Interviewer: The target is acylphosphatase, with this sequence: MRPSAFPSWSPPARSRTPSLASPERRRLKAEIFGDVQGVGFRYFAQSHARRLGLEGYVRNRYDGAVEVEAEGSADALEGFLDLLRQGPRAARIQDVAVAWLPARGDLGPFGVRG

The starting antibody Fv, numbered sequentially along each chain, is: VH: EVKLLESGPGLVQPSQTLSLTCTVSGFSVSVYAVSWVRQPPGKGLEWIAAILQKDRTAYNSALKSRLSINRDTSKSQVFLKMNSLQTEDTAIYFCTREPNVEDGSYWGPGTMVTVSS VL: DIQMTQSPPSLSASLGDKVTITCQASQDIDDDLAWYQQKPGKAPRQLIRYASDLDLGTPSRFSGSGSGRDFSFSISNVASEDIASYYCLQEEEGLTFGAGTKLEIK

Folding the sequences together gives this model.
Amino acid sequence: MRPSAFPSWSPPARSRTPSLASPERRRLKAEIFGDVQGVGFRYFAQSHARRLGLEGYVRNRYDGAVEVEAEGSADALEGFLDLLRQGPRAARIQDVAVAWLPARGDLGPFGVRG
Amino acid sequence: EVKLLESGPGLVQPSQTLSLTCTVSGFSVSVYAVSWVRQPPGKGLEWIAAILQKDRTAYNSALKSRLSINRDTSKSQVFLKMNSLQTEDTAIYFCTREPNVEDGSYWGPGTMVTVSS
Amino acid sequence: DIQMTQSPPSLSASLGDKVTITCQASQDIDDDLAWYQQKPGKAPRQLIRYASDLDLGTPSRFSGSGSGRDFSFSISNVASEDIASYYCLQEEEGLTFGAGTKLEIK
Repeated sequence: MRPSAFPSWSPPARSRTPSLASPERRRLKAEIFGDVQGVGFRYFAQSHARRLGLEGYVRNRYDGAVEVEAEGSADALEGFLDLLRQGPRAARIQDVAVAWLPARGDLGPFGVRG
Repeated sequence: EVKLLESGPGLVQPSQTLSLTCTVSGFSVSVYAVSWVRQPPGKGLEWIAAILQKDRTAYNSALKSRLSINRDTSKSQVFLKMNSLQTEDTAIYFCTREPNVEDGSYWGPGTMVTVSS
Repeated sequence: DIQMTQSPPSLSASLGDKVTITCQASQDIDDDLAWYQQKPGKAPRQLIRYASDLDLGTPSRFSGSGSGRDFSFSISNVASEDIASYYCLQEEEGLTFGAGTKLEIK
């Protein structure tokens, strides 16, 4: 089950203050596998990332996967990941690999690479 | 848990065709790329071929005329054939799944192929 | 095809040393370069991708840098478990390993 960072039901220990997750910057790296190239995925990712105020990039990989790396608020990144798991209408997503990383501040405005 | 295991003939004669099988578990061979890499004794690594999503294939250009790679998703297997074997094709042959950000790279233990008269 | 020129072919180091290995690509490969470690008798393991990004579980004493055609890999504070051969791999067009560097501890 995705992610065992969310094991069987236990109350999340979070947060009382609605803004606690908002100001803190995090970094997300996602790799999307399936029928995901040539279906508008990079435009989809760029459009949503820019609307969410995220820095980073999206690129097509040699193996057919789409790779995304993004930095921003935890809330924006979680929303972005949900959108990546959905993908554009023409995509067929078969797996998504995800890593949460410390922010480094080195990504720049969200753009398409390669 | 991701695992890969190579199987092959061990000893073959020059001019024969090598057939190798990579049997995998823990991932779908239709979703993740699988490559073959070889290593002659005491020498470096040489990438040979890959099978990618949508049955796309890639081959080392120096070997391409002798190679074919394919898969059987229902058996979780990837196959490599190499024609016209010569003694310089003696090597350990590995199959490998390309890494992802959650769990890095996975390699089989390799299988030794000796090409000798 | 893209050729990778890796040097040196071998290194001798003392425990605690810093060592550096280089790879040069025959054409611009952006940052599409990985570094692999292979301990004797074992399958290779990827340590670094995209020239400088440490894979999960790679100790922080390993580092990589470069883009374009010129790339470096360094081990600071070399330890006995670092005895291995090290390879660069370009992933821009096809896949090409460098010739490798054997690290020994003297």

Designer: All structures and binding effects here are computed, not measured, and may be mistaken.

Interviewer: What does VH Tyr32→Phe do?

Designer: Predicted binding is much weaker than for the starting design. In CDR-H1, the tyrosine lies against the target's Phe33 and Asp95 and hydrogen-bonds to Asp95. Phenylalanine keeps the ring but lacks the hydroxyl, and the mutant cannot be placed reliably on the target. That suggests the hydrogen bond helps anchor the loop. The start remains the running best.

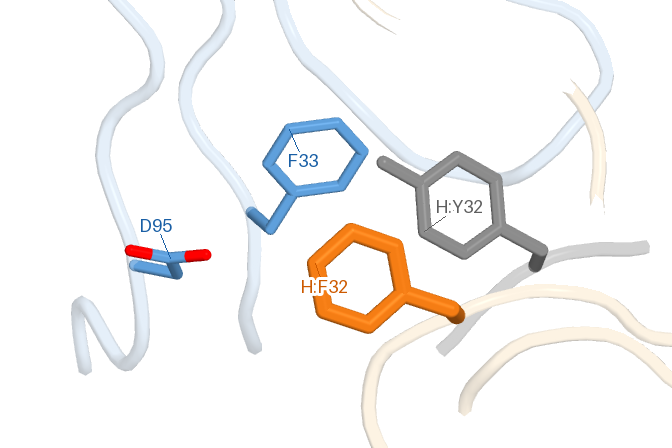
VH Tyr32→Phe, with the old side chain in gray, the new one in orange, and target Phe33 and Asp95 in blue. Here and below, any dashes link polar atoms that lie close in one sampled model; the text goes by what most predictions agree on, which may be fewer bonds.

Interviewer: And VL Asp31→Asn?

Designer: It is computed to be strongly favorable and becomes the running best. This CDR-L1 aspartate forms a salt bridge with target Arg59, whereas the asparagine holds no consistent contact in this model. Elsewhere, VH Glu98 comes to rest against target Asp63. The contacts don't readily explain the gain. With VL Asp30 and Asp32 on either side, the loop may be better off carrying less negative charge.

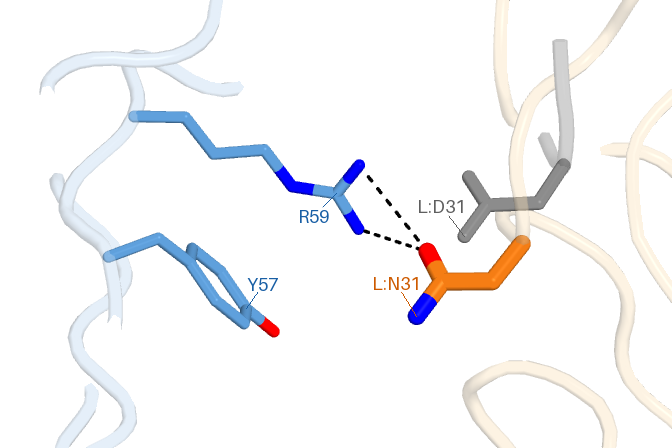
VL Asp31→Asn near target Tyr57 and Arg59.

Interviewer: With that asparagine in place, how does VH Gln53→Ser fare?

Designer: Predicted binding is about the same, so the glutamine stays. It reaches from CDR-H2 to target Gly34 and Gly64, while serine hydrogen-bonds to the backbone of target Asp63. Glycines leave the main chain accessible, and the shorter side chain seems to trade one modest interaction for another.

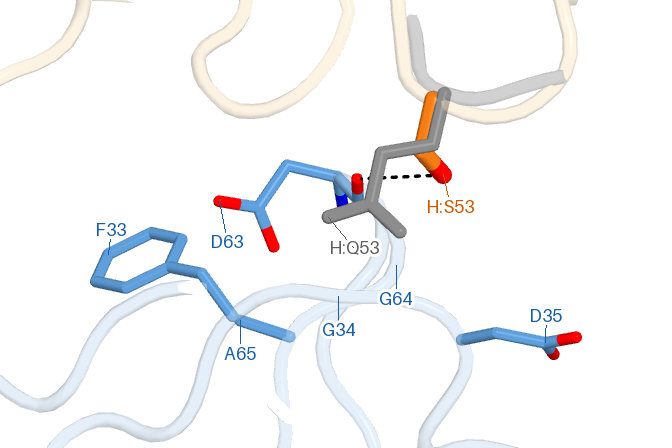
VH Gln53→Ser among target Gly34, Asp63 and Gly64.

Interviewer: What about VH Ala33→Pro together with VH Arg56→Lys?

Designer: The pair is computed to be highly unfavorable and is dropped. Proline adds a contact with target Asp63 that the CDR-H1 alanine lacks. In CDR-H2, however, arginine hydrogen-bonds to the backbone of target Tyr62 and Asp63, and lysine, despite its equal charge, does not. VH Glu98 also loses its salt bridge with target Arg61 and its contact with Asp63, and VH Gln53 leaves target Gly34. Either the missing guanidinium group or the rigid proline could be responsible.

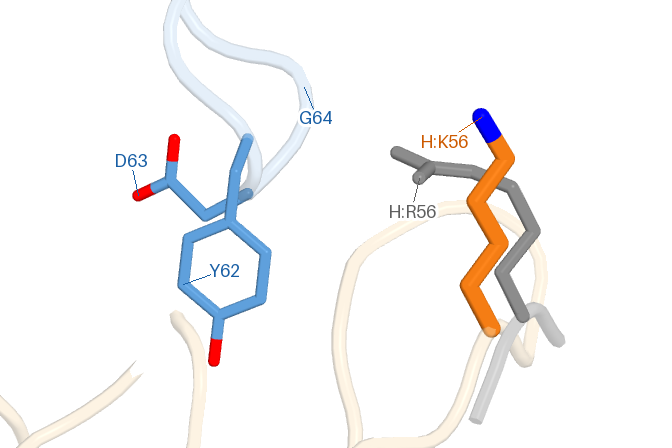
VH Arg56→Lys beside target Tyr62, Asp63 and Gly64.

Interviewer: Suppose VH Tyr32→Ile is combined with VL Tyr50→His.

Designer: Predicted binding is far weaker, and the running best stands. No dependable pose emerges. Isoleucine has neither the ring nor the hydroxyl that VH Tyr32 presents to target Phe33 and Asp95. VL Tyr50, in CDR-L2, touches target Lys29 and hydrogen-bonds to target Glu31 and Arg61, which a shorter histidine may struggle to reach. Since phenylalanine at VH 32 is already damaging alone, the histidine's share is unknown.

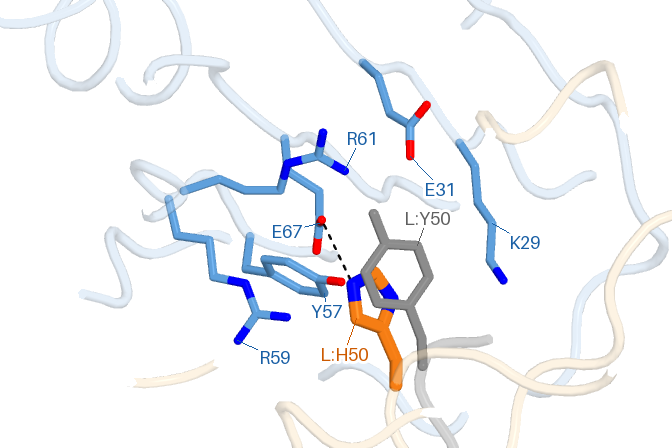
VL Tyr50→His facing target Lys29, Glu31, Arg61 and Glu67.

Interviewer: How about VH Pro99→Thr with VL Leu95→Ala?

Designer: Together they are computed to be very unfavorable, so neither is kept. Proline and threonine in CDR-H3 both only graze target Glu31, and neither leucine nor alanine in CDR-L3 engages the target consistently. Yet the antibody shifts: VH Glu98 loses its hold on target Arg61 and Asp63, while VH Gln53 gains a hydrogen bond to the backbone of target Gly34. One or both original residues may support the shape of the binding loops.

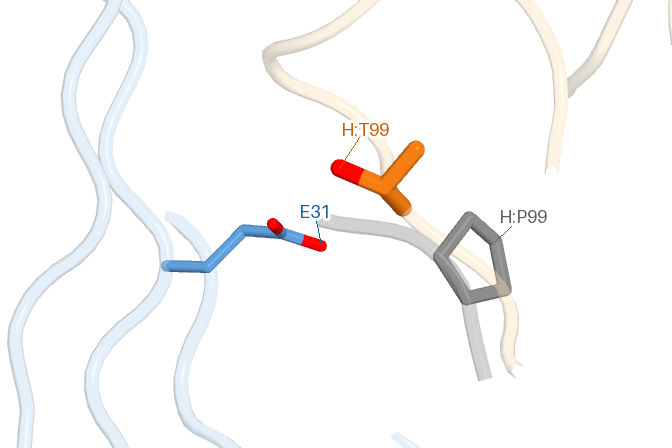
VH Pro99→Thr near target Glu31.

Interviewer: And VH Pro99→Leu with VL Asp30→Asn?

Designer: Predicted binding is much weaker, leaving the running best unchanged. The proline's contact with target Glu31 is marginal, as is that of the CDR-L1 aspartate with target Arg113, but the mutant's position on the target becomes uncertain. Proline restricts the backbone and may hold CDR-H3 in shape. That fits both of its replacements, although each comes with a second mutation.

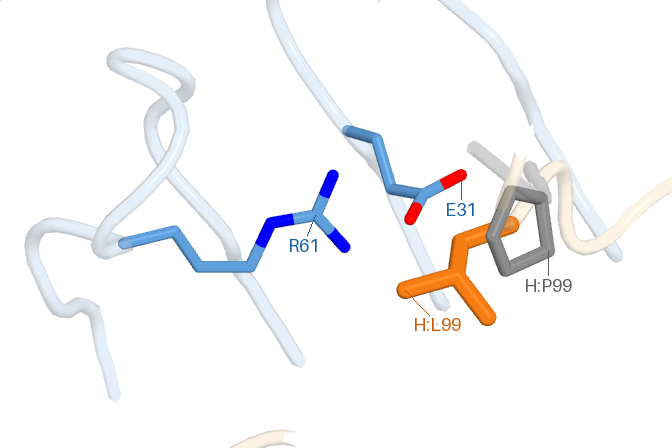
VH Pro99→Leu near target Glu31 and Arg61.

Interviewer: What happens with VH Glu102→Ala plus VL Asp53→Leu?

Designer: Predicted binding is stronger, and this mutant becomes the running best. In CDR-H3, alanine keeps the glutamate's contact with target Ala97. In CDR-L2, a salt bridge with target Arg104 gives way to leucine lying against target Leu101. VH Val31 loses touch with target Phe33. Burying nonpolar surface may be worth more than a salt bridge that competes with water, but the gain belongs to the pair.

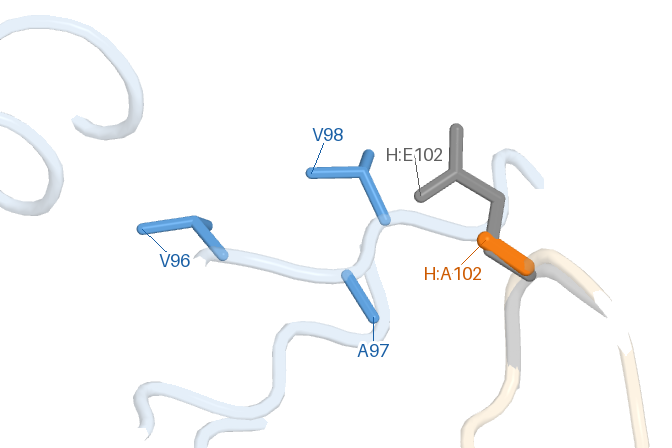
VH Glu102→Ala alongside target Val96, Ala97 and Val98.

Interviewer: On that background, what do VH Gln53→Ser and VH Asn100→Thr do?

Designer: They are computed to be roughly neutral and are not adopted. Glutamine now hydrogen-bonds to the backbone of target Gly34 and touches Gly64, and serine again bonds to the backbone of target Asp63. In CDR-H3, threonine meets target Phe33 and Ala97 just as asparagine does, though VH Val101 slips off target Lys29. Both sites appear to accept a smaller polar residue.

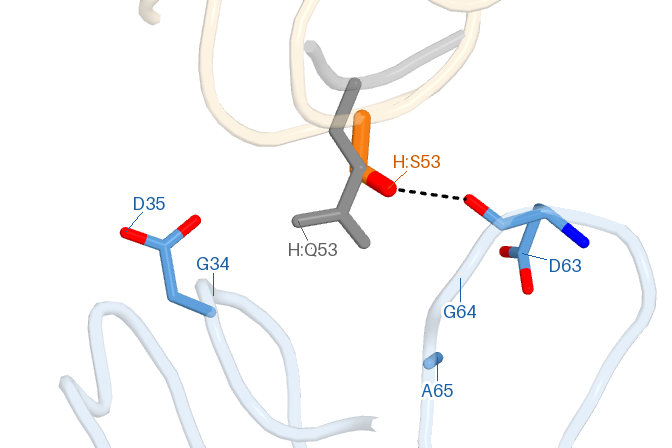
VH Gln53→Ser near target Gly34, Asp63 and Gly64.

Interviewer: How does VL Asp32→Glu with VL Leu53→Gly compare?

Designer: Predicted binding is far weaker, so both are discarded. Glutamate preserves the CDR-L1 salt bridge with target Arg59 and avoids the aspartate's closeness to the negative target Glu67. Glycine, though, has no side chain to offer target Leu101. Other contacts rearrange: VL Asp30 loses target Arg59, VH Ala58 leaves target Tyr62, VH Val31 regains target Phe33, and VL Tyr50 swaps its hydrogen bond from target Glu31 to Glu67. Losing the leucine is a plausible cause, but the longer glutamate could contribute.

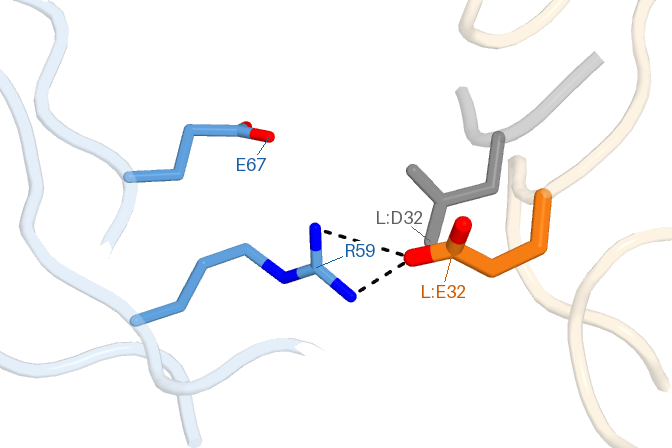
VL Asp32→Glu beside target Arg59 and Glu67.

Interviewer: What about VH Asn100→Ser alone?

Designer: Predicted binding is essentially unchanged, and the asparagine stays. Serine still touches target Phe33 but no longer reaches Ala97. As with threonine, the amide seems dispensable here.

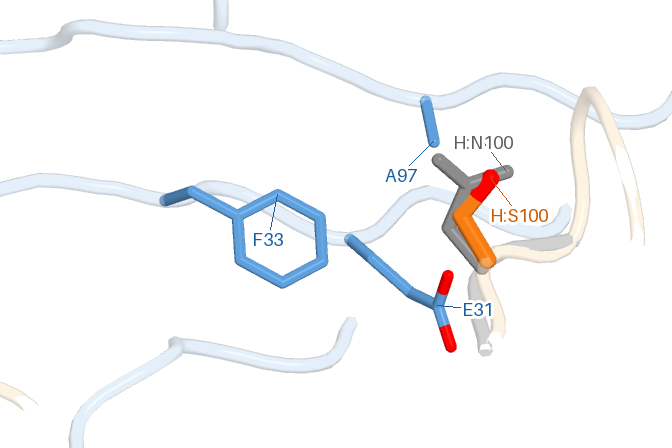
VH Asn100→Ser near target Glu31, Phe33 and Ala97.

Interviewer: And VL Leu53→Val?

Designer: That is computed to be strongly unfavorable, so leucine remains. Valine still touches target Leu101, while in CDR-L3, VL Glu93 loses its contact with target Tyr62. This hardly accounts for so large an effect. Perhaps the shorter side chain, branched close to the backbone, reaches Leu101 only by drawing the antibody out of position. Hydrophobicity alone appears insufficient.

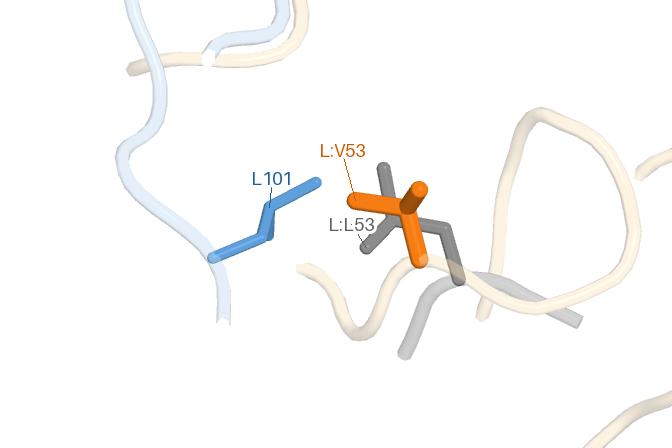
VL Leu53→Val against target Leu101.

Interviewer: What does VH Ala102→Lys do?

Designer: It is computed to be about neutral, and alanine is retained. Lysine touches target Ala97, as alanine and the original glutamate do. That contact probably relies on atoms near the backbone, leaving room for a long, charged tip.

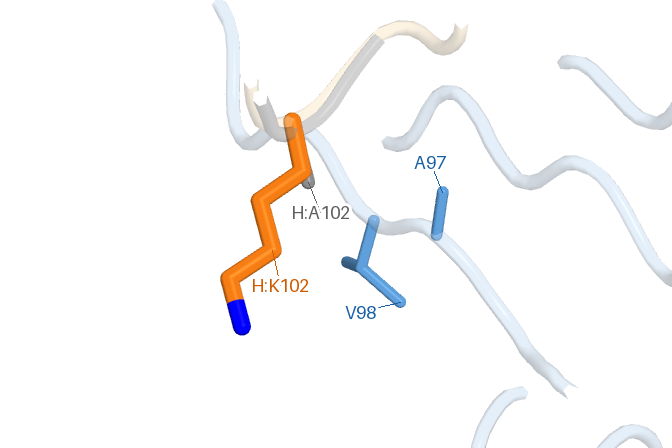
VH Ala102→Lys next to target Ala97 and Val98.

Interviewer: How does VL Asn31→Tyr fare?

Designer: Predicted binding is much the same, so the running best holds. In its current model, the asparagine hydrogen-bonds to target Arg59. Tyrosine gives that up and merely brushes target Arg113, and VL Asp30 loses its salt bridge with Arg59. Two very different uncharged residues doing equally well suggests that the earlier gain comes from removing the aspartate's charge.

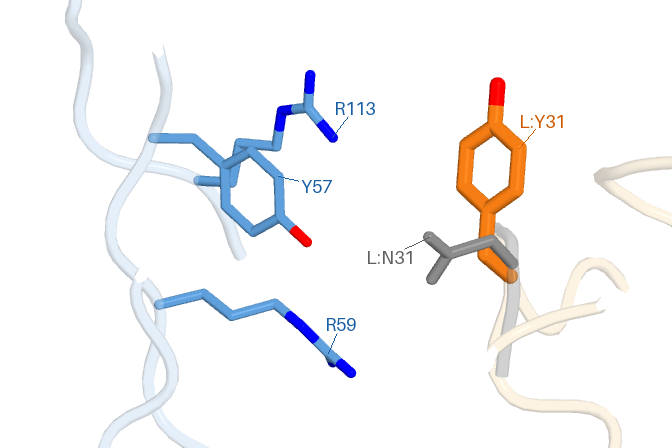
VL Asn31→Tyr near target Tyr57, Arg59 and Arg113.

Interviewer: And VL Asp30→Glu?

Designer: The mutation is computed to make little difference and is not carried forward. Either acid forms a salt bridge with target Arg59, whose flexible side chain can presumably accommodate the extra length. VH Val101 loses its contact with target Lys29 at no apparent cost.

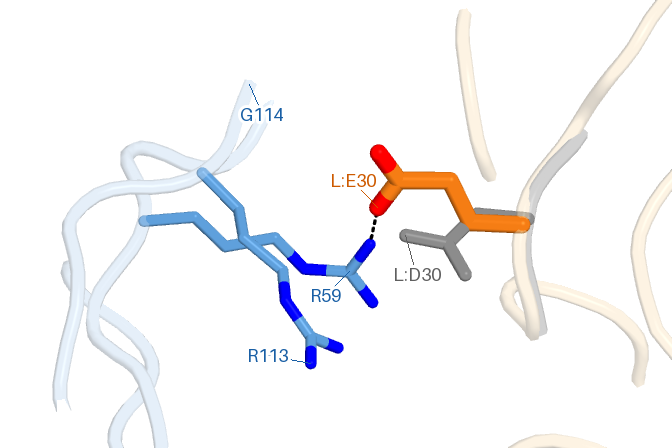
VL Asp30→Glu near target Arg59 and Arg113.

Interviewer: What about VH Tyr32→Trp?

Designer: Predicted binding is much weaker, and tyrosine stays. Tryptophan still lies against target Phe33 and Asp95 but makes no hydrogen bond to Asp95. VH Gln53 also loses target Gly64, and VH Glu98 loses its contact with target Asp63. Phenylalanine, isoleucine and tryptophan all lack the hydroxyl, so a well-placed donor seems to matter more than added aromatic surface.

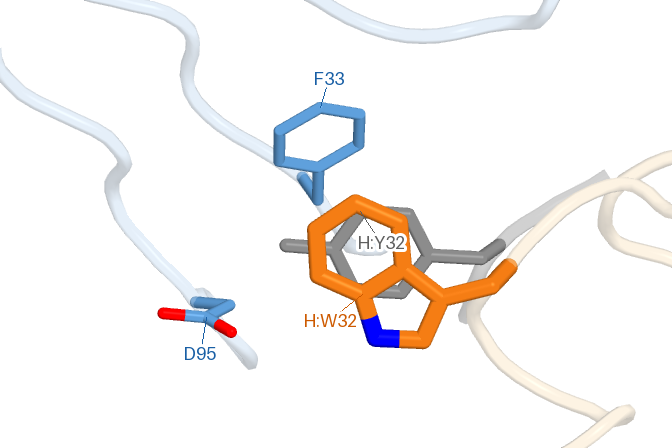
VH Tyr32→Trp against target Phe33 and Asp95.

Interviewer: Which design is best overall?

Designer: The one carrying VL Asp31→Asn, VH Glu102→Ala and VL Asp53→Leu. Its predicted binding is far stronger than the start's, and its interface is modelled with confidence. Its sequence is: VH: EVKLLESGPGLVQPSQTLSLTCTVSGFSVSVYAVSWVRQPPGKGLEWIAAILQKDRTAYNSALKSRLSINRDTSKSQVFLKMNSLQTEDTAIYFCTREPNVADGSYWGPGTMVTVSS VL: DIQMTQSPPSLSASLGDKVTITCQASQDIDNDLAWYQQKPGKAPRQLIRYASLLDLGTPSRFSGSGSGRDFSFSISNVASEDIASYYCLQEEEGLTFGAGTKLEIK

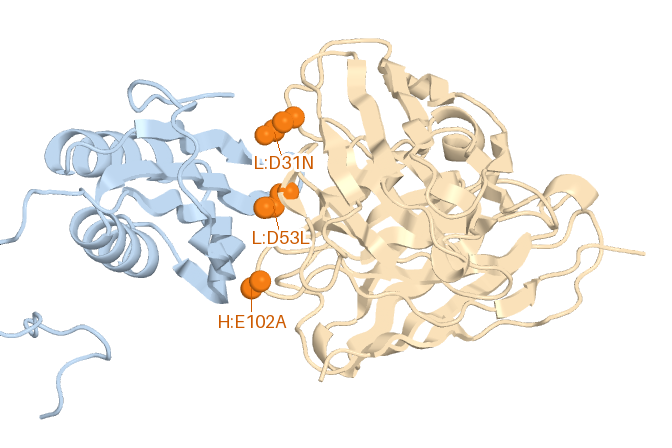
The whole final complex, with the target in pale blue, the antibody in pale orange, and side chains that differ from the start as orange spheres.

Interviewer: So what does this target want from a binder?

Designer: The clearest predicted preferences are tyrosine at VH 32, meeting target Phe33 and hydrogen-bonding to Asp95; leucine at VL 53, against target Leu101; and an uncharged residue at VL 31, between the acids that pair with target Arg59.

The models also keep VH Val101 across the target strands bearing Glu31 and Ala97 to Ala99, and show salt bridges from VH Lys54, VH Glu98 and VL Arg49 to target Asp35, Arg61 and Glu31, respectively, though none of these positions is varied. Keeping VH Arg56, VH Pro99 and VL Tyr50 looks prudent, on evidence from paired mutations only. There is latitude for small polar residues at VH 53 and VH 100, alanine or lysine at VH 102, and either acid at VL 30.

The predictions disfavor removing the hydroxyl at VH 32, shortening the leucine at VL 53, and crowding CDR-L1 with negative charge, even when that charge makes a salt bridge.